Q: The target is the DUF4248 domain-containing protein from Spirosoma arboris.

Target sequence: MALYKYRACFMTDIAKRAGYNDVTLFQCCLTPDDWIEMIKLGWVPYRKKMNPPVVQYLMDKFVPGYDH

Starting nanobody, numbered sequentially like the target: QVQLQESGGGLVQAGGSLRVSCAASGRTSDIVAMAWFRQAPGKEREFLAAMRRRGKAFYGDSVRGRFTISRDYAKNSVDLQLDGLRPEDTAVYYCAALTVRFDGGIFEPTLYWGQGTQVTVSS

Modelled complex:
């Protein structure tokens, strides 16, 4: 059973941790490859609170070394 | 909007091959990637493969080199070649289109789905 480092959270939470006040500006930094990885990990547009695998991918890439 | 039509499903003997196709219509200029998923009865939807608009293919962890995604630019379609089929590959195969759009400063990612095409593999 896989354990993920981060709990489910919103895209706005990740954007804030990455230093963006505007979640849209953070999302514009995501490449098509990032979106494909996210859908592979279970991202869907109708679920605002993203599942832990998607959160871990984004945190590892954009917020390395985040503590808590 | 985007409409997706899958085709090419059917009944095939174990060890056989099928090619499933997904044609997109509507606002296709917004599509950044096309993907294939499958869903067997009682199971969760499973990612199989994706292809971004410009060439690169991505494969799910459970794909063991038996499935190949490709693009037919003339038909604006994305195909999945299914080789070495086994009974456990029996599922409804779904096409999906990922669209990303700026509209007046609003960022709108979304995922469109086809109706699915049934693939049944007999032993």
């Amino acid at each position: 059973m896989a354990l993920y480092k981060y709990r489910a959270c919103f895209m706005t939470d990740i954007a804030k941790r990455a230093g963006y006040n505007d979640v849209t500006l953070f999302q514009c930094c995501l490449t098509p490859d990032d979106w494909i990885e996210m859908i592979k990990l279970g991202w869907v547009p109708y679920r605002k609170k993203m599942n832990p695998p998607v959160v871990q991918y984004l945190m590892d890439k954009f917020v390395p070394g985040y503590d808590h | 909007q985007v409409q997706l039509q899958e085709s090419g499903g059917g009944l095939v003997q174990a060890g056989g091959s099928l090619r499933v196709s997904c044609a997109a219509s509507g606002r296709t200029s917004d599509i950044v990637a096309m993907a294939w998923f499958r869903q067997a009865p009682g199971k969760e939807r499973e990612f199989l493969a994706a292809m971004r608009r410009r060439g690169k293919a991505f494969y799910g962890d459970s794909v063991r080199g038996r499935f190949t995604i490709s693009r037919d630019y003339a038909k604006n379609s994305v195909d999945l070649q299914l080789d070495g089929l086994r009974p456990e590959d029996t599922a409804v195969y779904y096409c999906a289109a990922l669209t990303v759009r700026f509209d007046g400063g609003i960022f709108e990612p979304t995922l469109y789905w086809g109706q699915g095409t049934q693939v049944t593999v007999s032993s």

A: All structures and effects on binding discussed here are computed by a model rather than measured.

Q: What happens in the first round, when the binder changes Ala33 to Trp in CDR1?

A: It is predicted to impair binding greatly. Ala33 rests against the target's Ile36, and with tryptophan there the model cannot place the binder with confidence. The large ring probably has no room where a methyl group fits. The starting design remains the best design so far.

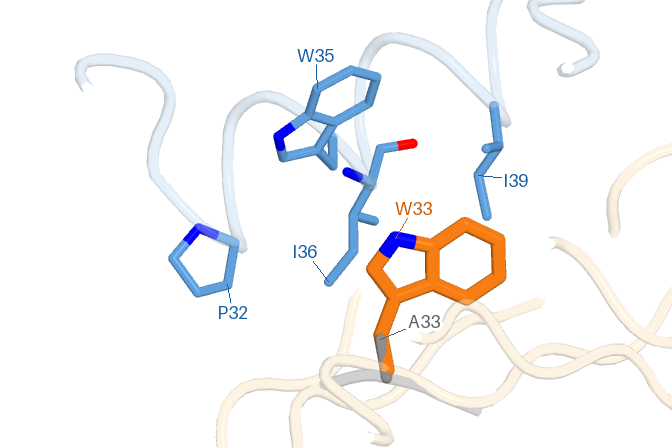
Ala33 to Trp is overlaid on the earlier pose, with the old side chain gray, the new one orange, and target Pro32, Trp35, Ile36 and Ile39 blue. These views use one predicted model apiece and draw its polar contacts as dashes; the text counts only contacts that most of the models share.

Q: What about Pro109 to Phe, in CDR3?

A: That variant is expected to be a much weaker binder, so proline stays. Pro109 lies against the target's Trp35 and Trp43, whereas the phenylalanine version has no reliable binding arrangement. Aromatic rings often pair well, but this one may be too large for the space beside the tryptophans.

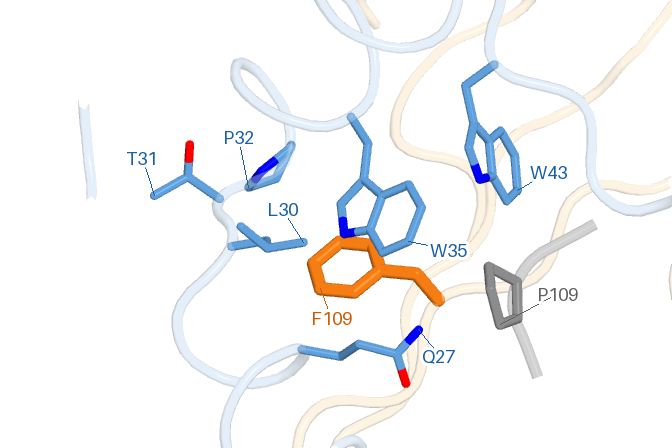
Pro109 to Phe is shown with target Gln27, Leu30, Thr31, Pro32, Trp35 and Trp43.

Q: And Phe102 to Asn, in the same loop?

A: Predicted binding is about the same, and the replacement is not kept. Phenylalanine leans on the target's Thr24 and Cys28, while the smaller, polar asparagine only grazes Cys28. This suggests that the ring's contacts contribute little.

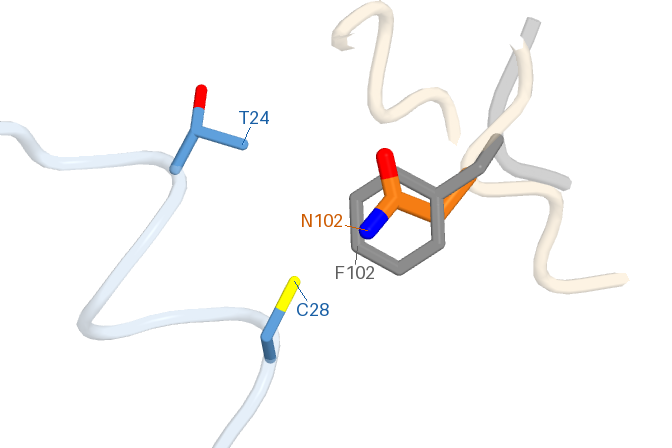
Phe102 to Asn appears beside target Thr24 and Cys28.

Q: How does Leu111 to Tyr fare, further along CDR3?

A: It underperforms badly in silico and is dropped. Leu111 sits against the target's Ile39 and Pro45, a nonpolar surface well matched to an aliphatic side chain. Tyrosine leaves the binder's placement uncertain, perhaps because its long, rigid ring cannot fit that surface.

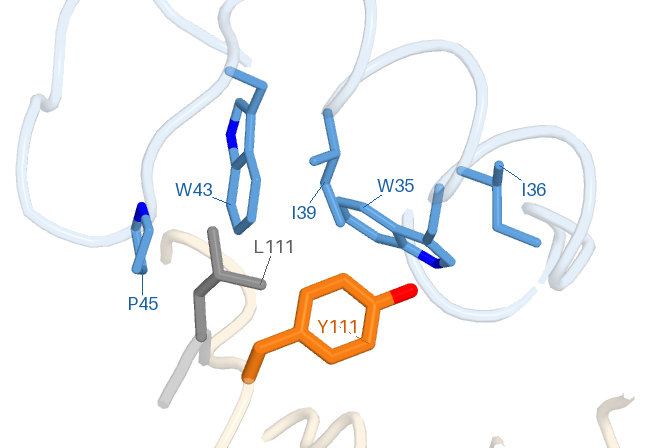
Leu111 to Tyr is drawn with target Trp35, Ile36, Ile39, Trp43 and Pro45.

Q: What comes of combining Arg52 to Ile in CDR2 with Phe102 to Trp and Leu111 to Phe?

A: By the model, this design is far less likely to bind, and none of it carries forward. No trustworthy complex emerges, so the new contacts are unknown. Isoleucine cannot reproduce arginine's salt bridge to the target's Asp33, and the other replacements add bulk at sites facing target Cys28 and Ile39. Any of them could be responsible.

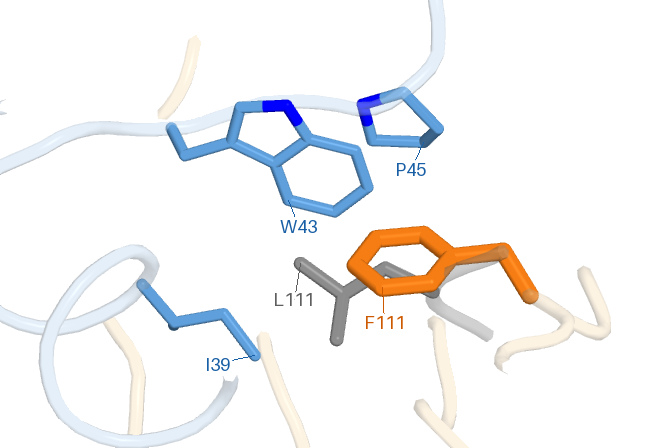
Leu111 to Phe is shown near target Ile39, Trp43 and Pro45.

Q: What does Arg52 to His do alone?

A: It is computed to be unfavorable, so arginine stays. Histidine gives up the salt bridge with the target's Asp33 and settles against target Pro32 and Ile36 instead. Its short, mostly uncharged ring may be a poor fit here, with the new packing failing to repay what is lost.

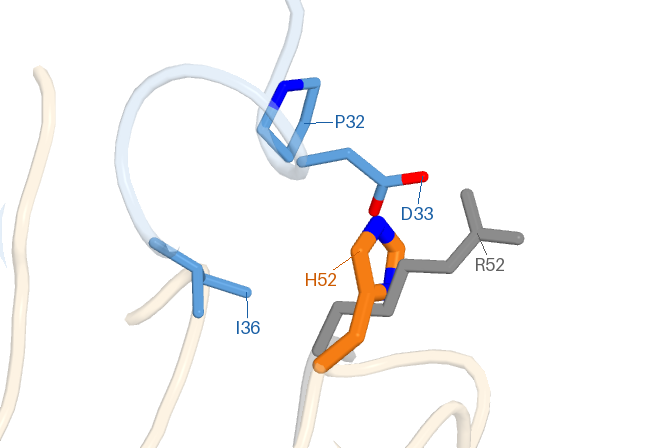
Arg52 to His appears with target Pro32, Asp33 and Ile36.

Q: How about Ala35 to Gly in CDR1, Phe58 to Tyr in CDR2 and Phe107 to Tyr in CDR3, all together?

A: The combination is expected to be a weaker binder and is set aside. Glycine loses alanine's faint contact with the target's Ile39. Tyr58 still lies against target Asp33 and Ile36 and adds a hydrogen bond to Asp33. Tyr107 retains target Thr24, Gln27 and Cys28 but loses Trp35. No single cause can be picked out, though an added hydrogen bond evidently does not guarantee a gain.

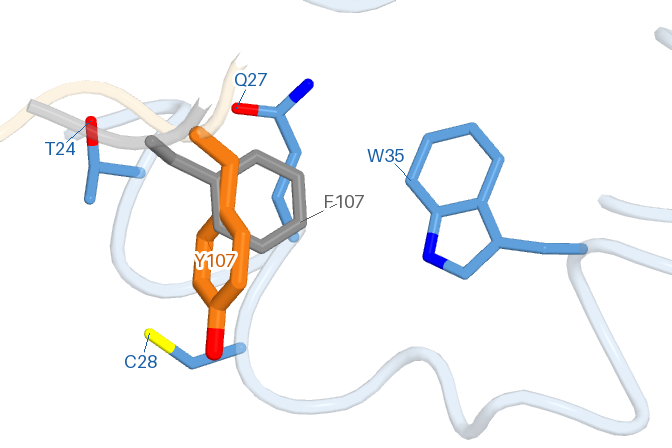
Phe107 to Tyr is drawn beside target Thr24, Gln27, Cys28 and Trp35.

Q: What does Phe107 to Leu do alone?

A: It is predicted to improve binding, and this becomes the best design so far. Phenylalanine reaches the target's Thr24, Gln27, Cys28 and Trp35, while leucine keeps only Gln27 and Cys28. The contacts do not explain the gain, although a smaller hydrophobic side chain might let the loop sit more comfortably.

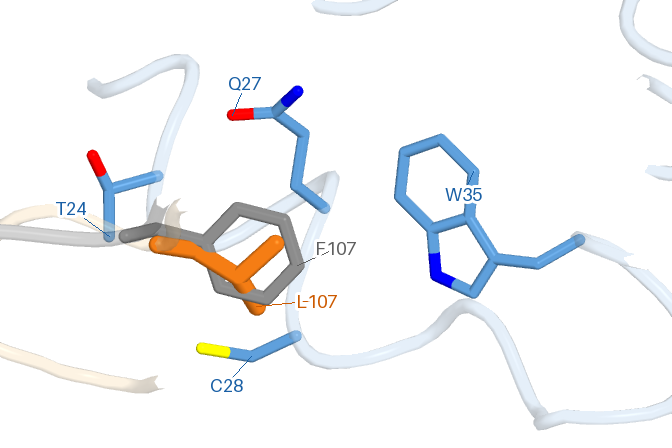
Phe107 to Leu is drawn beside target Thr24, Gln27, Cys28 and Trp35.

Q: With Leu107 in place, what follows from Ala50 to Ser in CDR2?

A: The replacement is computed to be strongly unfavorable, and alanine stays. Ala50 only brushes the target's Ile36, yet with serine the model finds no dependable way to dock the binder. So light a contact hardly accounts for this. Possibly the hydroxyl ends up buried without a hydrogen-bonding partner.

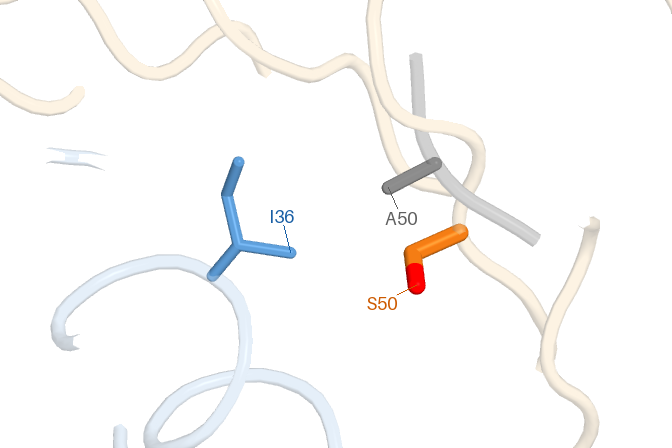
Ala50 to Ser appears next to target Ile36.

Q: And Gly105 to Asp, in CDR3?

A: It performs about equally in silico and is not adopted. Either residue just skims the target's Thr24, so the added charge has no evident partner. Elsewhere, the binder's Phe102 and Leu107 lose their packing against target Cys28, with little apparent cost.

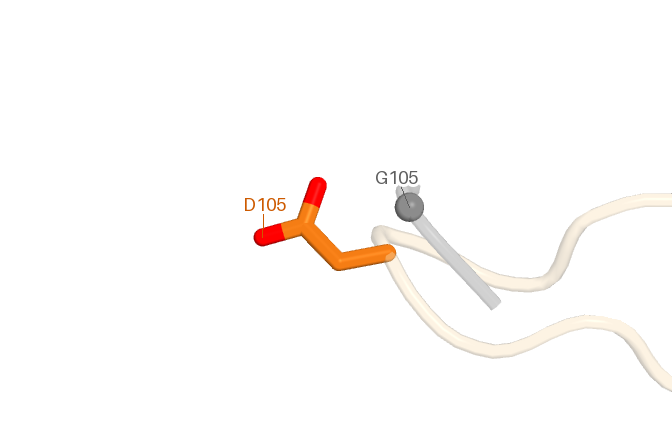
Gly105 to Asp is shown with no target residue near enough to draw.

Q: What is the result of Ala35 to Tyr in the binder?

A: A much weaker binder is expected, so it is discarded. Alanine lies just within reach of the target's Ile39, and the tyrosine variant cannot be positioned reliably. A light contact need not mean spare room, and the ring probably crowds either the target or neighboring binder residues.

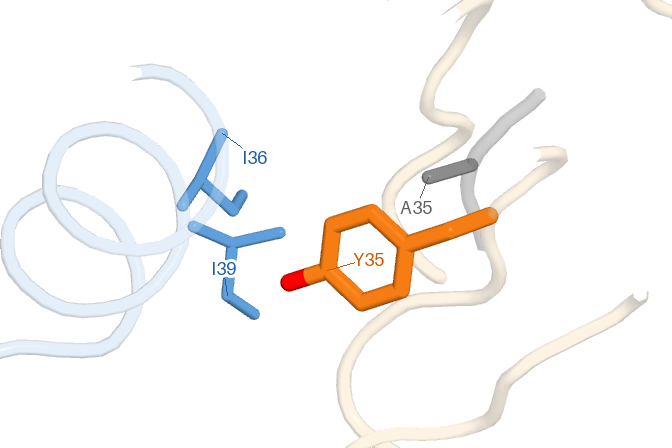
Ala35 to Tyr is shown with target Ile36 and Ile39.

Q: What about a round with Arg52 to Asn in CDR2, plus Val100 to Leu and Pro109 to Val in CDR3?

A: This outperforms the best design so far in silico, and all three replacements carry forward. Asn52 makes a hydrogen bond to the target's Asp33 in place of the salt bridge. Leu100 keeps valine's contact with target Trp35 and extends to Pro32, while Val109 nestles against target Trp35 and Trp43 just as proline does. The binder's Val32 also gains contact with target Pro32, and Leu107 slips off target Cys28. Fuller nonpolar coverage around that proline may help, but the credit belongs to the set.

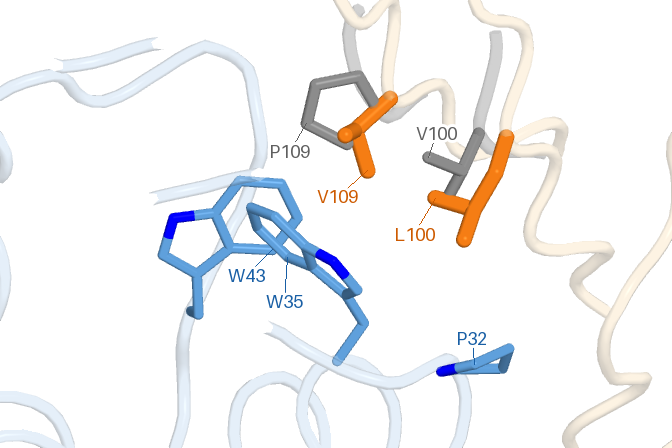
Pro109 to Val and Val100 to Leu appear with target Pro32, Trp35 and Trp43.

Q: From there, what do Asn52 to Gly, Gly105 to Leu and Leu107 to Tyr do?

A: The model finds this design about as likely to bind, so nothing is carried over. Gly52 loses the hydrogen bond to the target's Asp33 and only grazes Ile36, and Leu105 lacks glycine's faint touch on target Thr24. Where Leu107 meets only target Gln27, tyrosine also reaches Cys28 and Trp35, hydrogen bonding to Trp35 and the Gln27 backbone.

Elsewhere, binder Phe102 gains target Thr24, binder Lys56 loses its salt bridge to target Asp33, and binder Arg64 is no longer near the similarly charged target Lys40. Gains and losses plausibly cancel.

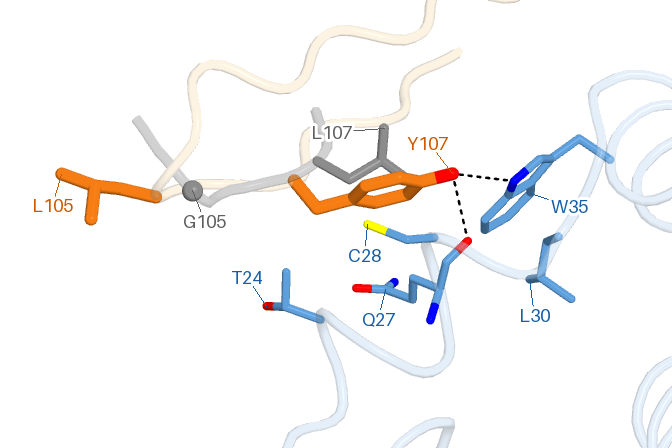
Leu107 to Tyr and Gly105 to Leu are drawn with target Thr24, Gln27, Cys28, Leu30 and Trp35.

Q: And Val32 to Thr in CDR1, together with Asn52 to Ser and Leu100 to Asp?

A: These are predicted to impair binding and are left behind. Thr32 loses the target's Pro32, Asp100 loses both Pro32 and Trp35, and Ser52 trades the hydrogen bond with target Asp33 for a glancing contact with Ile36. Binder Leu111 takes over target Trp43 from Val109, and binder Thr110 meets target Pro45. Polar side chains probably suit the nonpolar patch around target Pro32 poorly, though the individual effects cannot be separated.

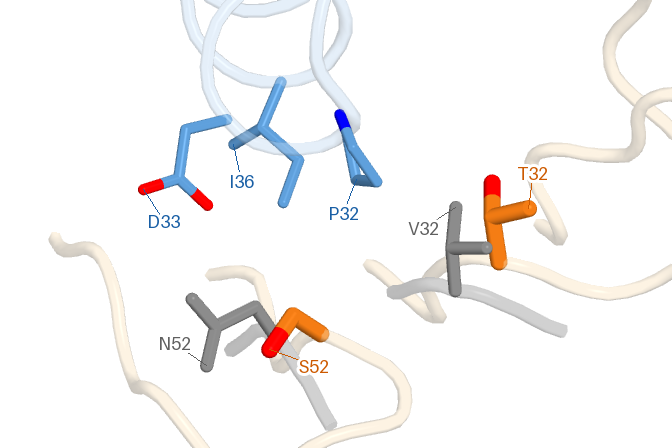
Asn52 to Ser and Val32 to Thr are shown near target Pro32, Asp33 and Ile36.

Q: How does Lys56 to Arg fare, in CDR2?

A: It is computed to be roughly neutral, and lysine stays. Both side chains form a salt bridge with the target's Asp33, which suggests that either positive group serves.

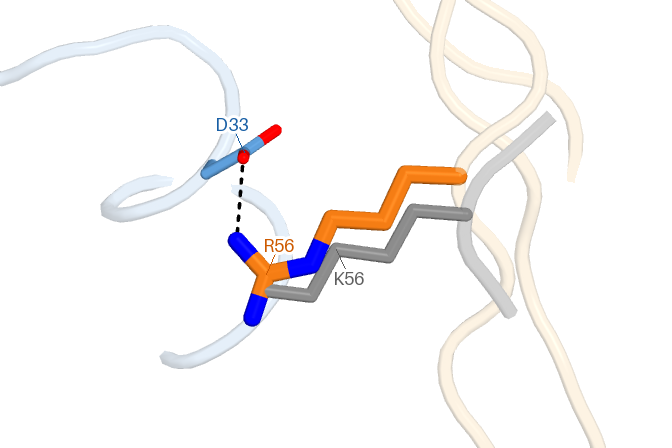
Lys56 to Arg appears beside target Asp33.

Q: What about Thr110 to Ser, in CDR3?

A: Expected binding hardly changes, so threonine remains. It has no consistent contact with the target, and serine only brushes target Pro45. The methyl group that distinguishes them seems to matter little.

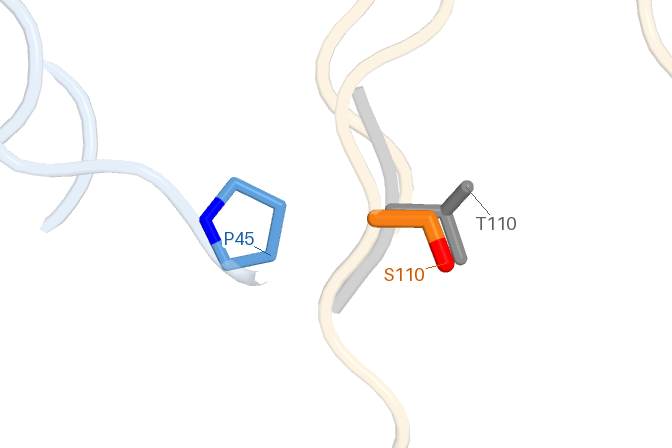
Thr110 to Ser is drawn with target Pro45.

Q: Which design is best overall?

A: It is the one combining Phe107 to Leu with Arg52 to Asn, Val100 to Leu and Pro109 to Val. It is expected to be a much stronger binder than the start, although confidence in its predicted interface is only moderate.

Its sequence is: QVQLQESGGGLVQAGGSLRVSCAASGRTSDIVAMAWFRQAPGKEREFLAAMNRRGKAFYGDSVRGRFTISRDYAKNSVDLQLDGLRPEDTAVYYCAALTLRFDGGILEVTLYWGQGTQVTVSS

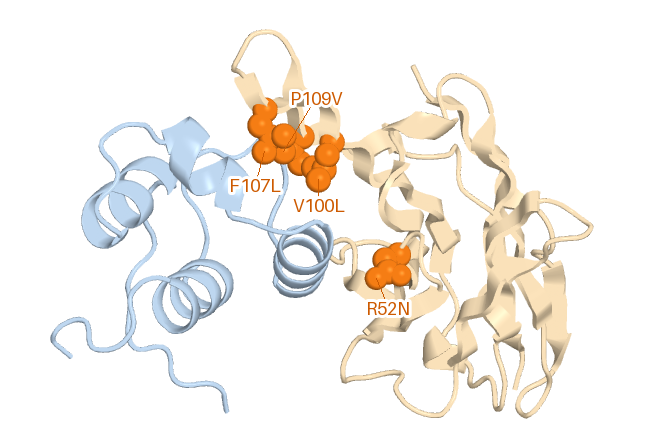
The whole final complex shows the target in pale blue and the binder in pale orange, with side chains that differ from the start as orange spheres.

Q: What does this target want from a binder?

A: The predictions favor medium-sized aliphatic side chains over the target's Pro32, Trp35, Ile39, Trp43 and Pro45, supplied by binder Val32, Leu98, Leu100, Val109 and Leu111. At binder position 107, facing target Gln27, they prefer leucine to phenylalanine, the only gain traced to a single replacement. The binder's Phe47 covers target Ile39 and Lys40, its Phe58 covers Asp33, Ile36 and Glu37, and its Tyr59 makes a backbone hydrogen bond to Lys40, though none of these is varied alone.

The target's Asp33 is the main polar partner, met by asparagine at binder position 52 and lysine or arginine at 56. Binder positions 102, 105 and 110 tolerate the single replacements tried.

The predictions disfavor large aromatic rings at binder positions 33, 35, 109 and 111, serine at 50, histidine at 52, and the polar combination at 32, 52 and 100. They favor keeping alanine at 33, 35 and 50, where the binder appears to fit closely over the target's Ile36 and Ile39.